# An antibody Fv against a Lacal_2735 family protein

The starting design is an antibody Fv modelled against a largely helical site on a Lacal_2735 family protein from Nonlabens dokdonensis, with its VH loops making the main contacts.

Target: MLTMQKNPDTFHTDLTQLERLEKRYCSLMKQSFEAALKDRDYSDALNDKALEIKEDIDLIRSKICSD

Starting design: VH: EVQLQQSGPELVKPGASVKISCKASGYNINDHAMNWVKQSHGKNLEWIGLIIPDSDATRYNQKFKGKATLTVDKSSRTAYMELLSLTSEDSAVYYCARTEIDESKFDVWGAGTTVTVSS VL: DIQMTQTTSSLSASLGDRVTISCRASQDISNRLHWYQQKPDGTVNLLIFYASKLHSGVPSRFSGSGSGTDYSLTISNLEQEDIATYFCQQDYSPPRTFGGGTKLEIK

A model of the two together, with the target as the first chain:
Amino acid sequence: MLTMQKNPDTFHTDLTQLERLEKRYCSLMKQSFEAALKDRDYSDALNDKALEIKEDIDLIRSKICSD
Amino acid sequence: EVQLQQSGPELVKPGASVKISCKASGYNINDHAMNWVKQSHGKNLEWIGLIIPDSDATRYNQKFKGKATLTVDKSSRTAYMELLSLTSEDSAVYYCARTEIDESKFDVWGAGTTVTVSS
Amino acid sequence: DIQMTQTTSSLSASLGDRVTISCRASQDISNRLHWYQQKPDGTVNLLIFYASKLHSGVPSRFSGSGSGTDYSLTISNLEQEDIATYFCQQDYSPPRTFGGGTKLEIK
């Protein structure tokens, strides 16, 4: 079985991307919540996008935590 | 490269309506919102509203509810704004402008469409 | 609605000068402030976002500062191409609102 250390540049890039996606997720969830009473369709659209981003977040977290 | 190509100038009569277009190219429209901005007298900028192409969801500035209707044709990557019941106060330059779906900084602008309302 | 005020509507300066354009919000907007340049031909470009972050491709002679209700755009080493009208815009609370603009002319 070949054991390779993770490339430091790839790991650093993954952490930077994760941080960016988490900020976007939080921003979308906040805006979705604030719009829910007055602009329900807009709020739902933001929530749907947040869920898409959460899937990407979960993938990167899984990649980072493996090994 | 990212581009927003707006339709040409419109000369219209009071009481009529007009529909202007903004064709997007060079990016994934499903990750962004298309906004419209009115510029009166070459000076005052007002946000009209936005549409999210992926869902057709819209958000309007209350001032423009009933005046403006935003739509998008995803197959042609073209956003539209229809202005109803035109008066001389609607004479302006109208811009389309892109934001990231979670932001309200307008990072790409169209060249503007001049609408002139006269008898 | 949050009112954005640019009290100076027109400004004249010489090439090479350092120019500061002010923008005031009617309430604290927590650095949710963006600056745009509108050229005489109508072309609009984003310059600065979140008060102080330089948009990609914008010359470093442009900078932004401020917090709370008071914000500034600074142009150092003024060049001929900087003839334009400059607008601030807040995105803290809907609707998004703009300042009245500051027209910059070069002597």

Numbering is sequential along each chain, and binder residues are labelled VH or VL. CDR-H2 rests against target Tyr42, CDR-H1 and CDR-H2 each pair an aspartate with target Lys49, and CDR-H3 reaches target Arg24, Ser27 and Gln31.

All structures and outcomes here are computed predictions, untested by experiment. Each variant is built on and compared with the template, the best design so far.

## Around target Lys49 and Tyr42

The first variant has proline in place of VH Asp31, which forms a salt bridge with target Lys49, and tyrosine in place of VH Leu50, which packs against target Tyr42. Predicted affinity is severely compromised, and no reliable pose emerges. Lost charge pairing or crowding by the new ring could be responsible.

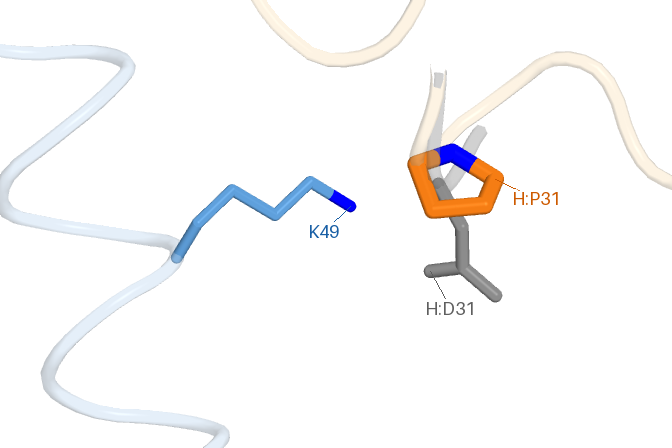
Proline at VH 31 near target Lys49, overlaid on the template's pose, with the old side chain gray, the new one orange and target residues blue. These views use one predicted model apiece and draw its polar contacts as dashes; only those that persist from model to model count as bonds in the text.

Next, glycine replaces both VH Asp54, paired with target Lys49 but close to the like-charged Glu52, and VH Ile101, which lies against target Leu46 and Lys49. This weakens predicted binding and leaves the pose uncertain. Glycine offers no side chain for packing and may loosen both loops.

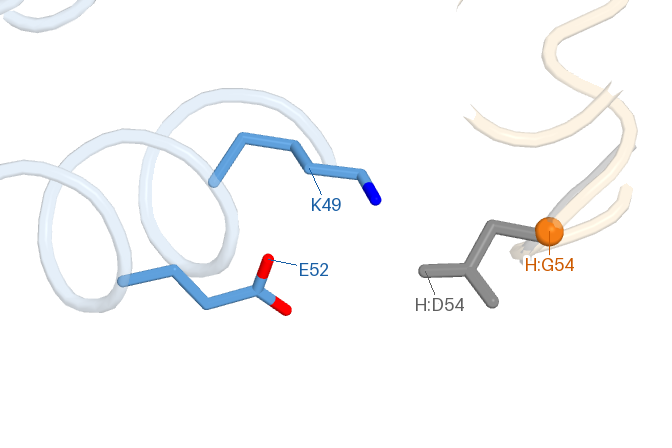
Glycine at VH 54 near target Lys49 and Glu52, on the template's pose.

Asparagine now stands in place of VH Ile52, which contacts target Tyr42, and lysine in place of VH Ala57, which grazes target Asp41, Tyr42 and Ala45. Should the binder carry both, its predicted affinity falls sharply. No dependable pose is found; polar groups may suit this aromatic patch poorly.

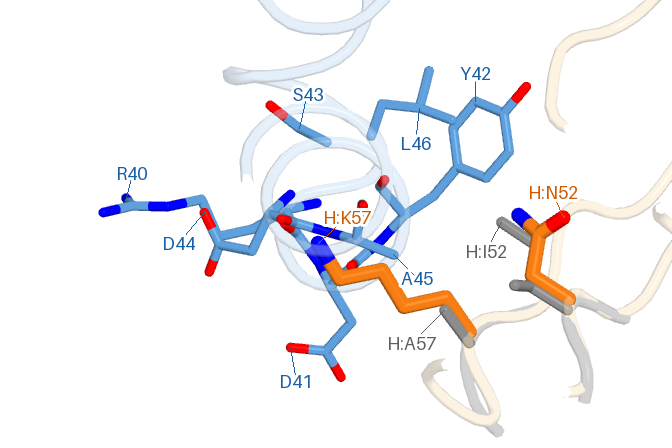
Asparagine at VH 52 and lysine at VH 57 near target Tyr42, on the template's pose.

## The face bearing target Arg24

Take alanine in place of VH Ser55, which just brushes target Ala45, and leucine in place of VH Ile101, beside target Leu46 and Lys49. With these installed, the design is predicted to be a superior binder and becomes the template.

The pose shifts. VH Ala55 packs against target Lys49, while VH Leu101 meets target Arg24 and Ser27 and makes a backbone hydrogen bond to Gln31. VH Asp31 trades target Lys49 for Arg20 and Arg24, and VH Asp54 gains Arg24 and escapes Glu52, although VH Asn30 loses its hydrogen bond to Lys49. Better charge pairing may explain the gain.

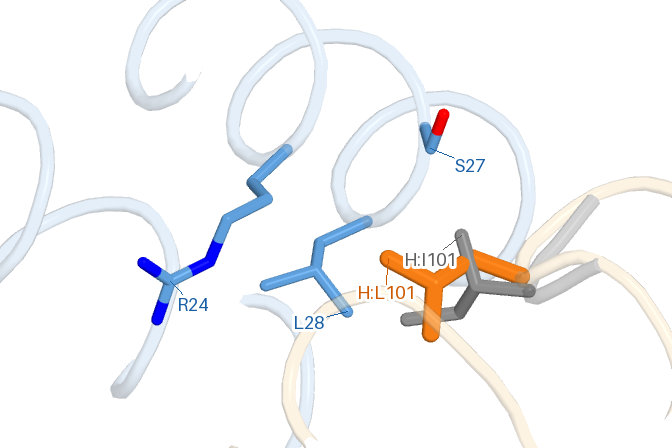
Leucine at VH 101 with target Arg24, Ser27 and Leu28, the old binder overlaid on the new pose.

The following variant puts leucine in place of VH Asp54, now bridging target Arg24 and Lys49, and aspartate in place of VL Ser93, which has no steady contact. In terms of predicted binding this is an improvement, and both mutations are carried forward.

VH Leu54 packs against target Arg24, Leu28, Lys49 and Ile53, and VL Asp93 forms a salt bridge with target Lys38. Arginine and lysine have long hydrocarbon stems, so a leucine can nestle among them. Together the new contacts apparently outweigh the loss of the old bridges, the VH Asp31 link to target Arg20 and the VH Leu101 hydrogen bond.

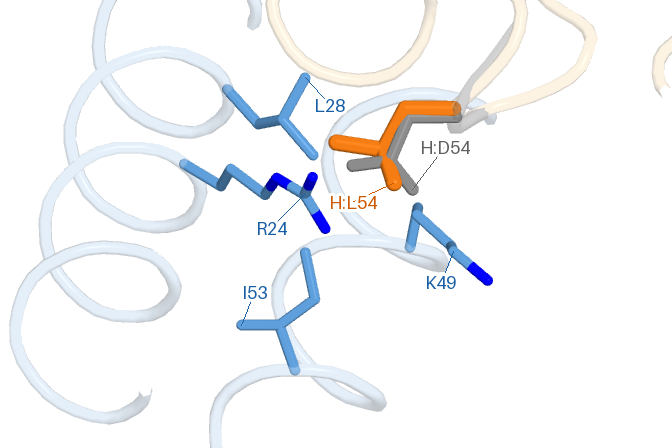
Leucine at VH 54 among target Arg24, Leu28, Lys49 and Ile53.

## CDR-H2 and its neighbouring loops

Glutamine is tried in place of VH Ala55, which sits against target Leu46 and Lys49, with phenylalanine in place of VH Ala57, against target Tyr42. If the binder takes these on, its modelled engagement is greatly impaired. No convincing pose remains, perhaps because these sites have little spare room.

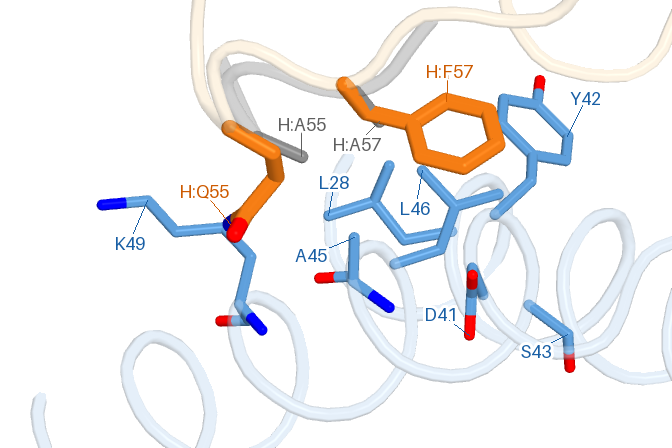
Glutamine at VH 55 and phenylalanine at VH 57 near target Tyr42, Leu46 and Lys49, on the template's pose.

Another variant returns aspartate in place of VH Leu54, from the patch around target Leu28, and puts asparagine in place of VH Asp102, which touches target Ser27. Predicted affinity is essentially unaltered, so the template stays. In a different pose, VH Asp54 has no steady partner and VH Asn102 meets target Ala35 and Lys38. The rearrangement may compensate for the missing leucine.

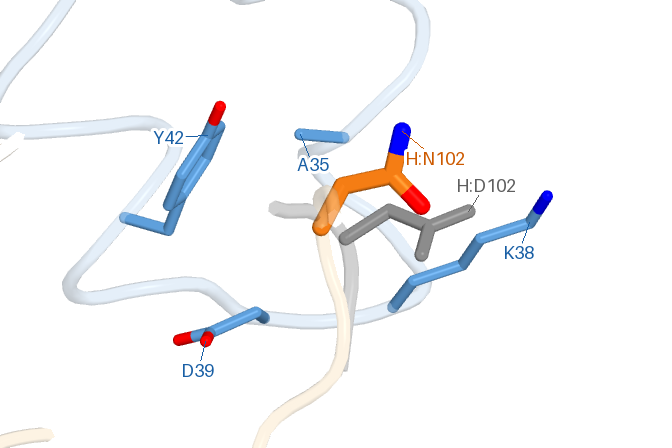
Asparagine at VH 102 near target Ala35 and Lys38, the old binder overlaid on the new pose.

Four VH mutations come together: phenylalanine in place of Ile52 (on target Tyr42), methionine in place of Leu54 (by target Leu28), phenylalanine in place of Ala55 (on target Leu46 and Lys49), and leucine in place of Arg59 (paired with target Asp39). The set greatly weakens predicted binding, with no trustworthy pose. Added bulk and a forfeited salt bridge are both plausible causes.

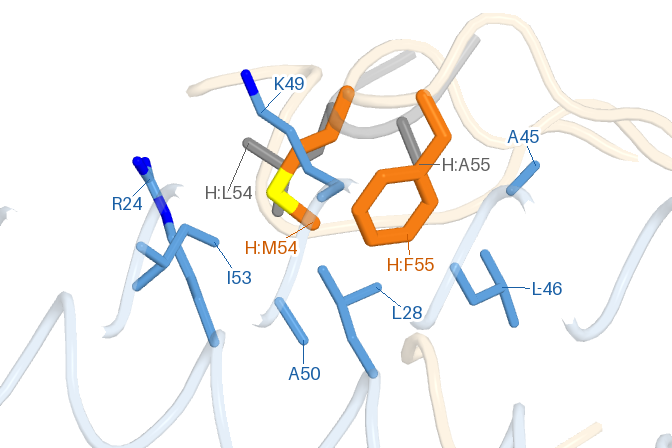
Methionine at VH 54 and phenylalanine at VH 55 near target Leu28, Leu46 and Lys49, on the template's pose.

Consider tryptophan in place of VH Asp31, the partner of target Arg24, and methionine in place of VH Ile52, on target Tyr42. With this pair, affinity is expected to fall steeply. The pose is unresolved; tryptophan cannot supply the negative charge, and flexible methionine may fit the ring less snugly.

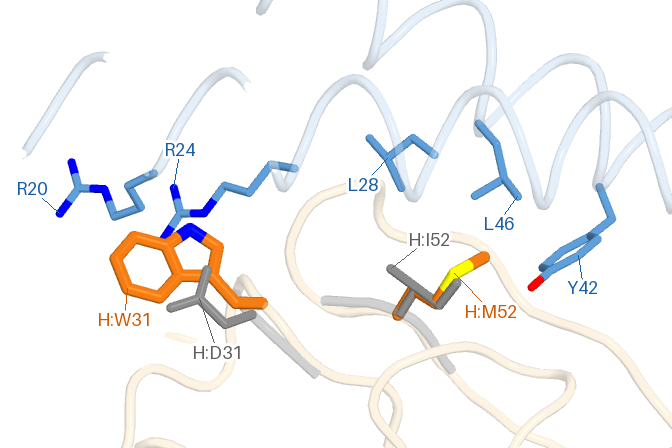
Tryptophan at VH 31 and methionine at VH 52 near target Arg24 and Tyr42, on the template's pose.

Asparagine in place of VH Asp31 keeps the shape of the residue facing target Arg24, and comes with lysine in place of VH Ala57, beside target Tyr42. The result is predicted to be a far inferior binder, lacking a credible pose. Both mutations make the binder more positive, which may be unwelcome at a site rich in arginine and lysine.

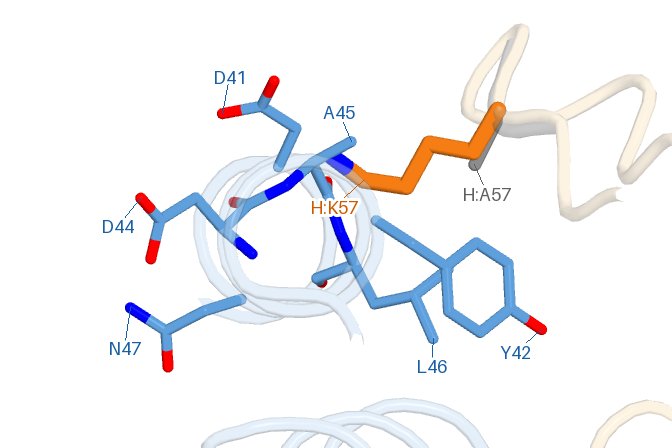
Lysine at VH 57 near target Asp41, Tyr42 and Leu46, on the template's pose.

The next variant has leucine in place of VH Ile52 and asparagine in place of VH Arg59, both on target Tyr42, the arginine also pairing with Asp39. It adds aspartate in place of VH Leu54 (by target Leu28) and asparagine in place of VH Asp102 (on target Ser27). For predicted binding, this is a large step backward.

The binder sits differently. VH Leu52 contacts target Tyr42 and Leu46, VH Asn59 hydrogen-bonds to target Asp41, VH Asp54 only skims target Arg24, and VH Asn102 meets target Ala35, Lys38 and Tyr42. Since the mutations at 54 and 102 were tolerated together, suspicion falls on 52 and 59.

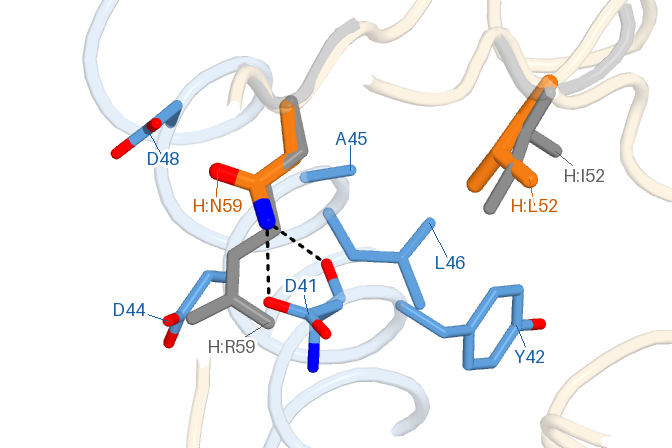
Leucine at VH 52 and asparagine at VH 59 near target Asp41, Tyr42 and Leu46, the old binder overlaid on the new pose.

Valine goes in place of VH Ile52, on target Tyr42, and tyrosine in place of VH Ala55, on target Leu46 and Lys49. Engagement is then expected to be badly impaired. In an altered pose, VH Val52 still meets target Tyr42, while VH Tyr55 lies on target Leu28 and Leu46. The large ring may push the loop out of position.

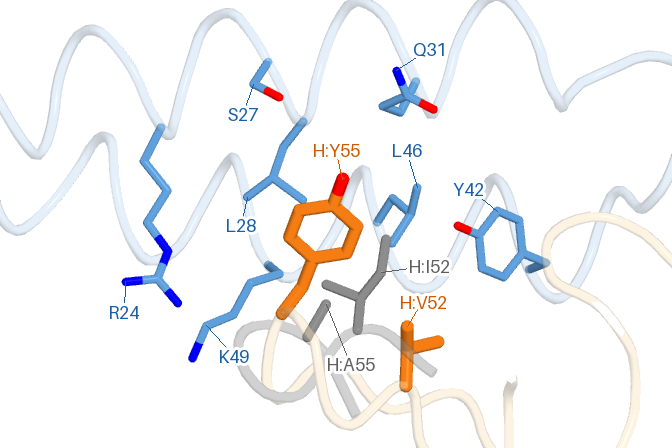
Valine at VH 52 and tyrosine at VH 55 near target Leu28, Tyr42 and Leu46.

A broader VH change uses glutamate in place of Asp31 (paired with target Arg24), asparagine in place of Ile52 (on target Tyr42), glycine in place of Leu54 (by target Leu28), and serine in place of Leu101 (on target Arg24 and Ser27). Predicted affinity is heavily compromised. The binder relocates, with VH Asn52 and Ser101 merely grazing target Leu59 and Lys63, and the other two making no steady contact. Removing three hydrophobic side chains probably leaves too little to anchor it.

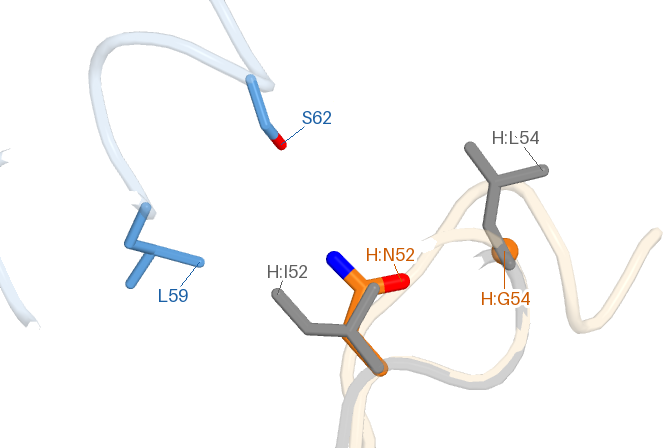
Asparagine at VH 52 and glycine at VH 54, with target Leu59 and Ser62, the old binder overlaid on the new pose.

Phenylalanine in place of VH Leu50 and threonine in place of VH Ile52 alter two neighbours of target Tyr42. They markedly weaken predicted binding. Yet VH Phe50 still packs against that tyrosine, VH Thr52 hydrogen-bonds to it, and VH Leu101 regains its bond to target Gln31. These contacts alone do not explain the loss.

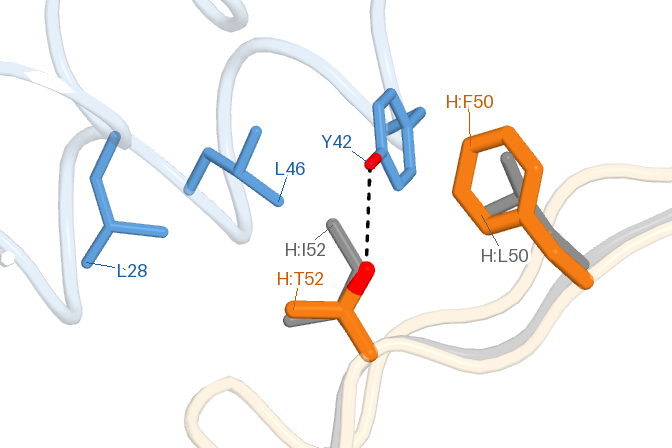
Phenylalanine at VH 50 and threonine at VH 52 near target Tyr42 and Leu46.

Two side chains are shortened, with glycine in place of VH Ile52, on target Tyr42, and valine in place of VH Leu101, on target Arg24 and Ser27. Should the binder carry both, its computed affinity drops a long way. No firm pose emerges, plausibly because packing is lost in two loops at once.

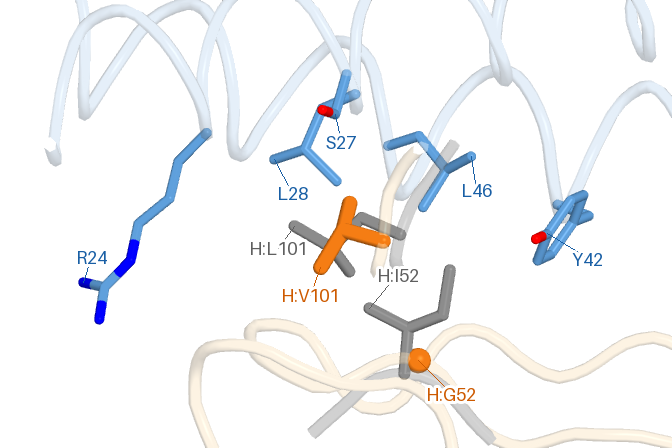
Glycine at VH 52 and valine at VH 101 near target Arg24, Ser27 and Tyr42, on the template's pose.

## The rim and centre of the interface

This variant has aspartate in place of VH Asn28 and isoleucine in place of VH Thr58, which lightly touch target Arg24 and Tyr42 respectively. It also has phenylalanine in place of VH Lys105 and lysine in place of VL Arg96, neither in steady contact. With all four installed, it is predicted to be a superior binder and becomes the template.

VH Asp28 bridges target Arg20 and Arg24, and VH Ala57 gains contact with target Leu46. The other three mutated positions remain marginal or out of contact. The new salt bridges are the likeliest explanation, though no variant isolates them.

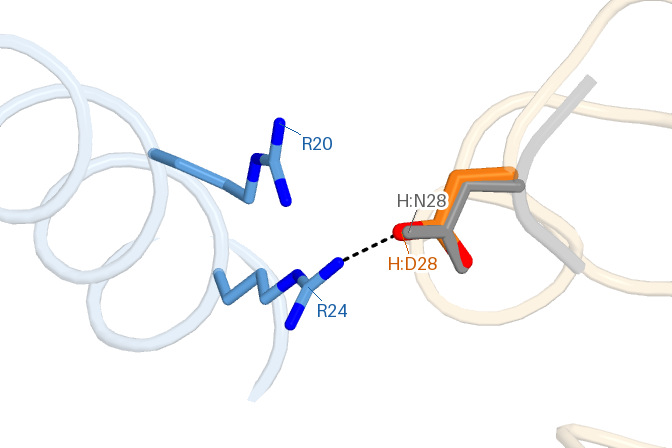
Aspartate at VH 28 with target Arg20 and Arg24.

A further VH variant carries arginine in place of Ile52 (on target Tyr42), aspartate in place of Leu54 (by target Leu28), tyrosine in place of Glu103 (brushing target Gln31), and glycine in place of Asp107 (no steady contact). In predicted binding it is a major step backward, without a reliable pose. Placing charges at two packing positions may be the cause.

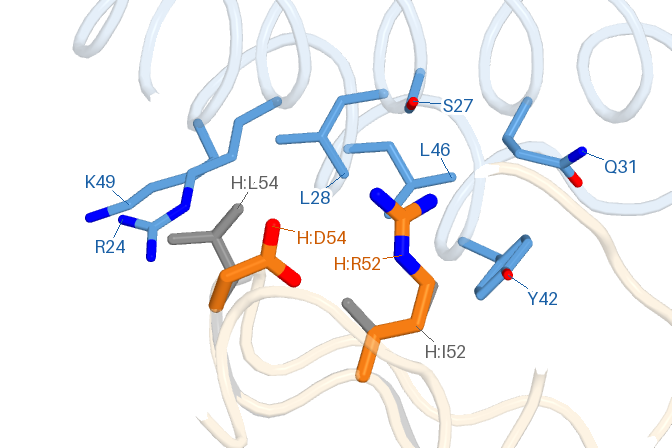
Arginine at VH 52 and aspartate at VH 54 near target Arg24, Leu28 and Tyr42, on the template's pose.

## What the target asks of a binder

The best design carries VH Asp28, Leu54, Ala55, Ile58, Leu101 and Phe105, with VL Asp93 and Lys96. It is predicted to bind far better than the starting design, through a confidently modelled interface.

Best design: VH: EVQLQQSGPELVKPGASVKISCKASGYDINDHAMNWVKQSHGKNLEWIGLIIPLADAIRYNQKFKGKATLTVDKSSRTAYMELLSLTSEDSAVYYCARTELDESFFDVWGAGTTVTVSS VL: DIQMTQTTSSLSASLGDRVTISCRASQDISNRLHWYQQKPDGTVNLLIFYASKLHSGVPSRFSGSGSGTDYSLTISNLEQEDIATYFCQQDYDPPKTFGGGTKLEIK

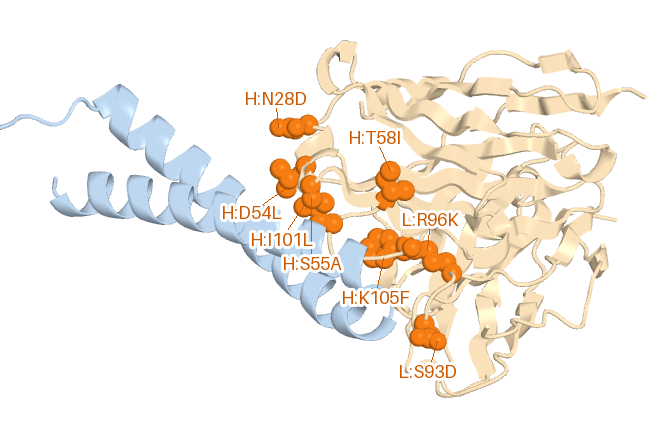
The whole complex, with the target pale blue, the binder pale orange and side chains that differ from the start as orange spheres.

The predictions favor a nonpolar centre bordered by complementary charges. VH Leu50 and Ile52 pack against target Tyr42, small alanines at VH 55 and 57 fit against target Leu46, and leucines at VH 54 and 101 flank target Arg24. Around them, acidic side chains meet the target's bases: VH Asp28 and Asp31 at Arg24, with Asp28 also at Arg20, VH Glu100 at Lys23, and VL Asp93 at Lys38. VH Arg59 answers target Asp39, and the backbone of VH Asp102 hydrogen-bonds to target Gln31.

The predictions argue against enlarging VH 50, 55 or 57, stripping side chains from the packing positions, or giving up VH Asp31 or Arg59. Every variant that replaces VH Ile52 fares far worse, even with leucine or valine. Because mutations always come in groups, these preferences are inferences from combinations.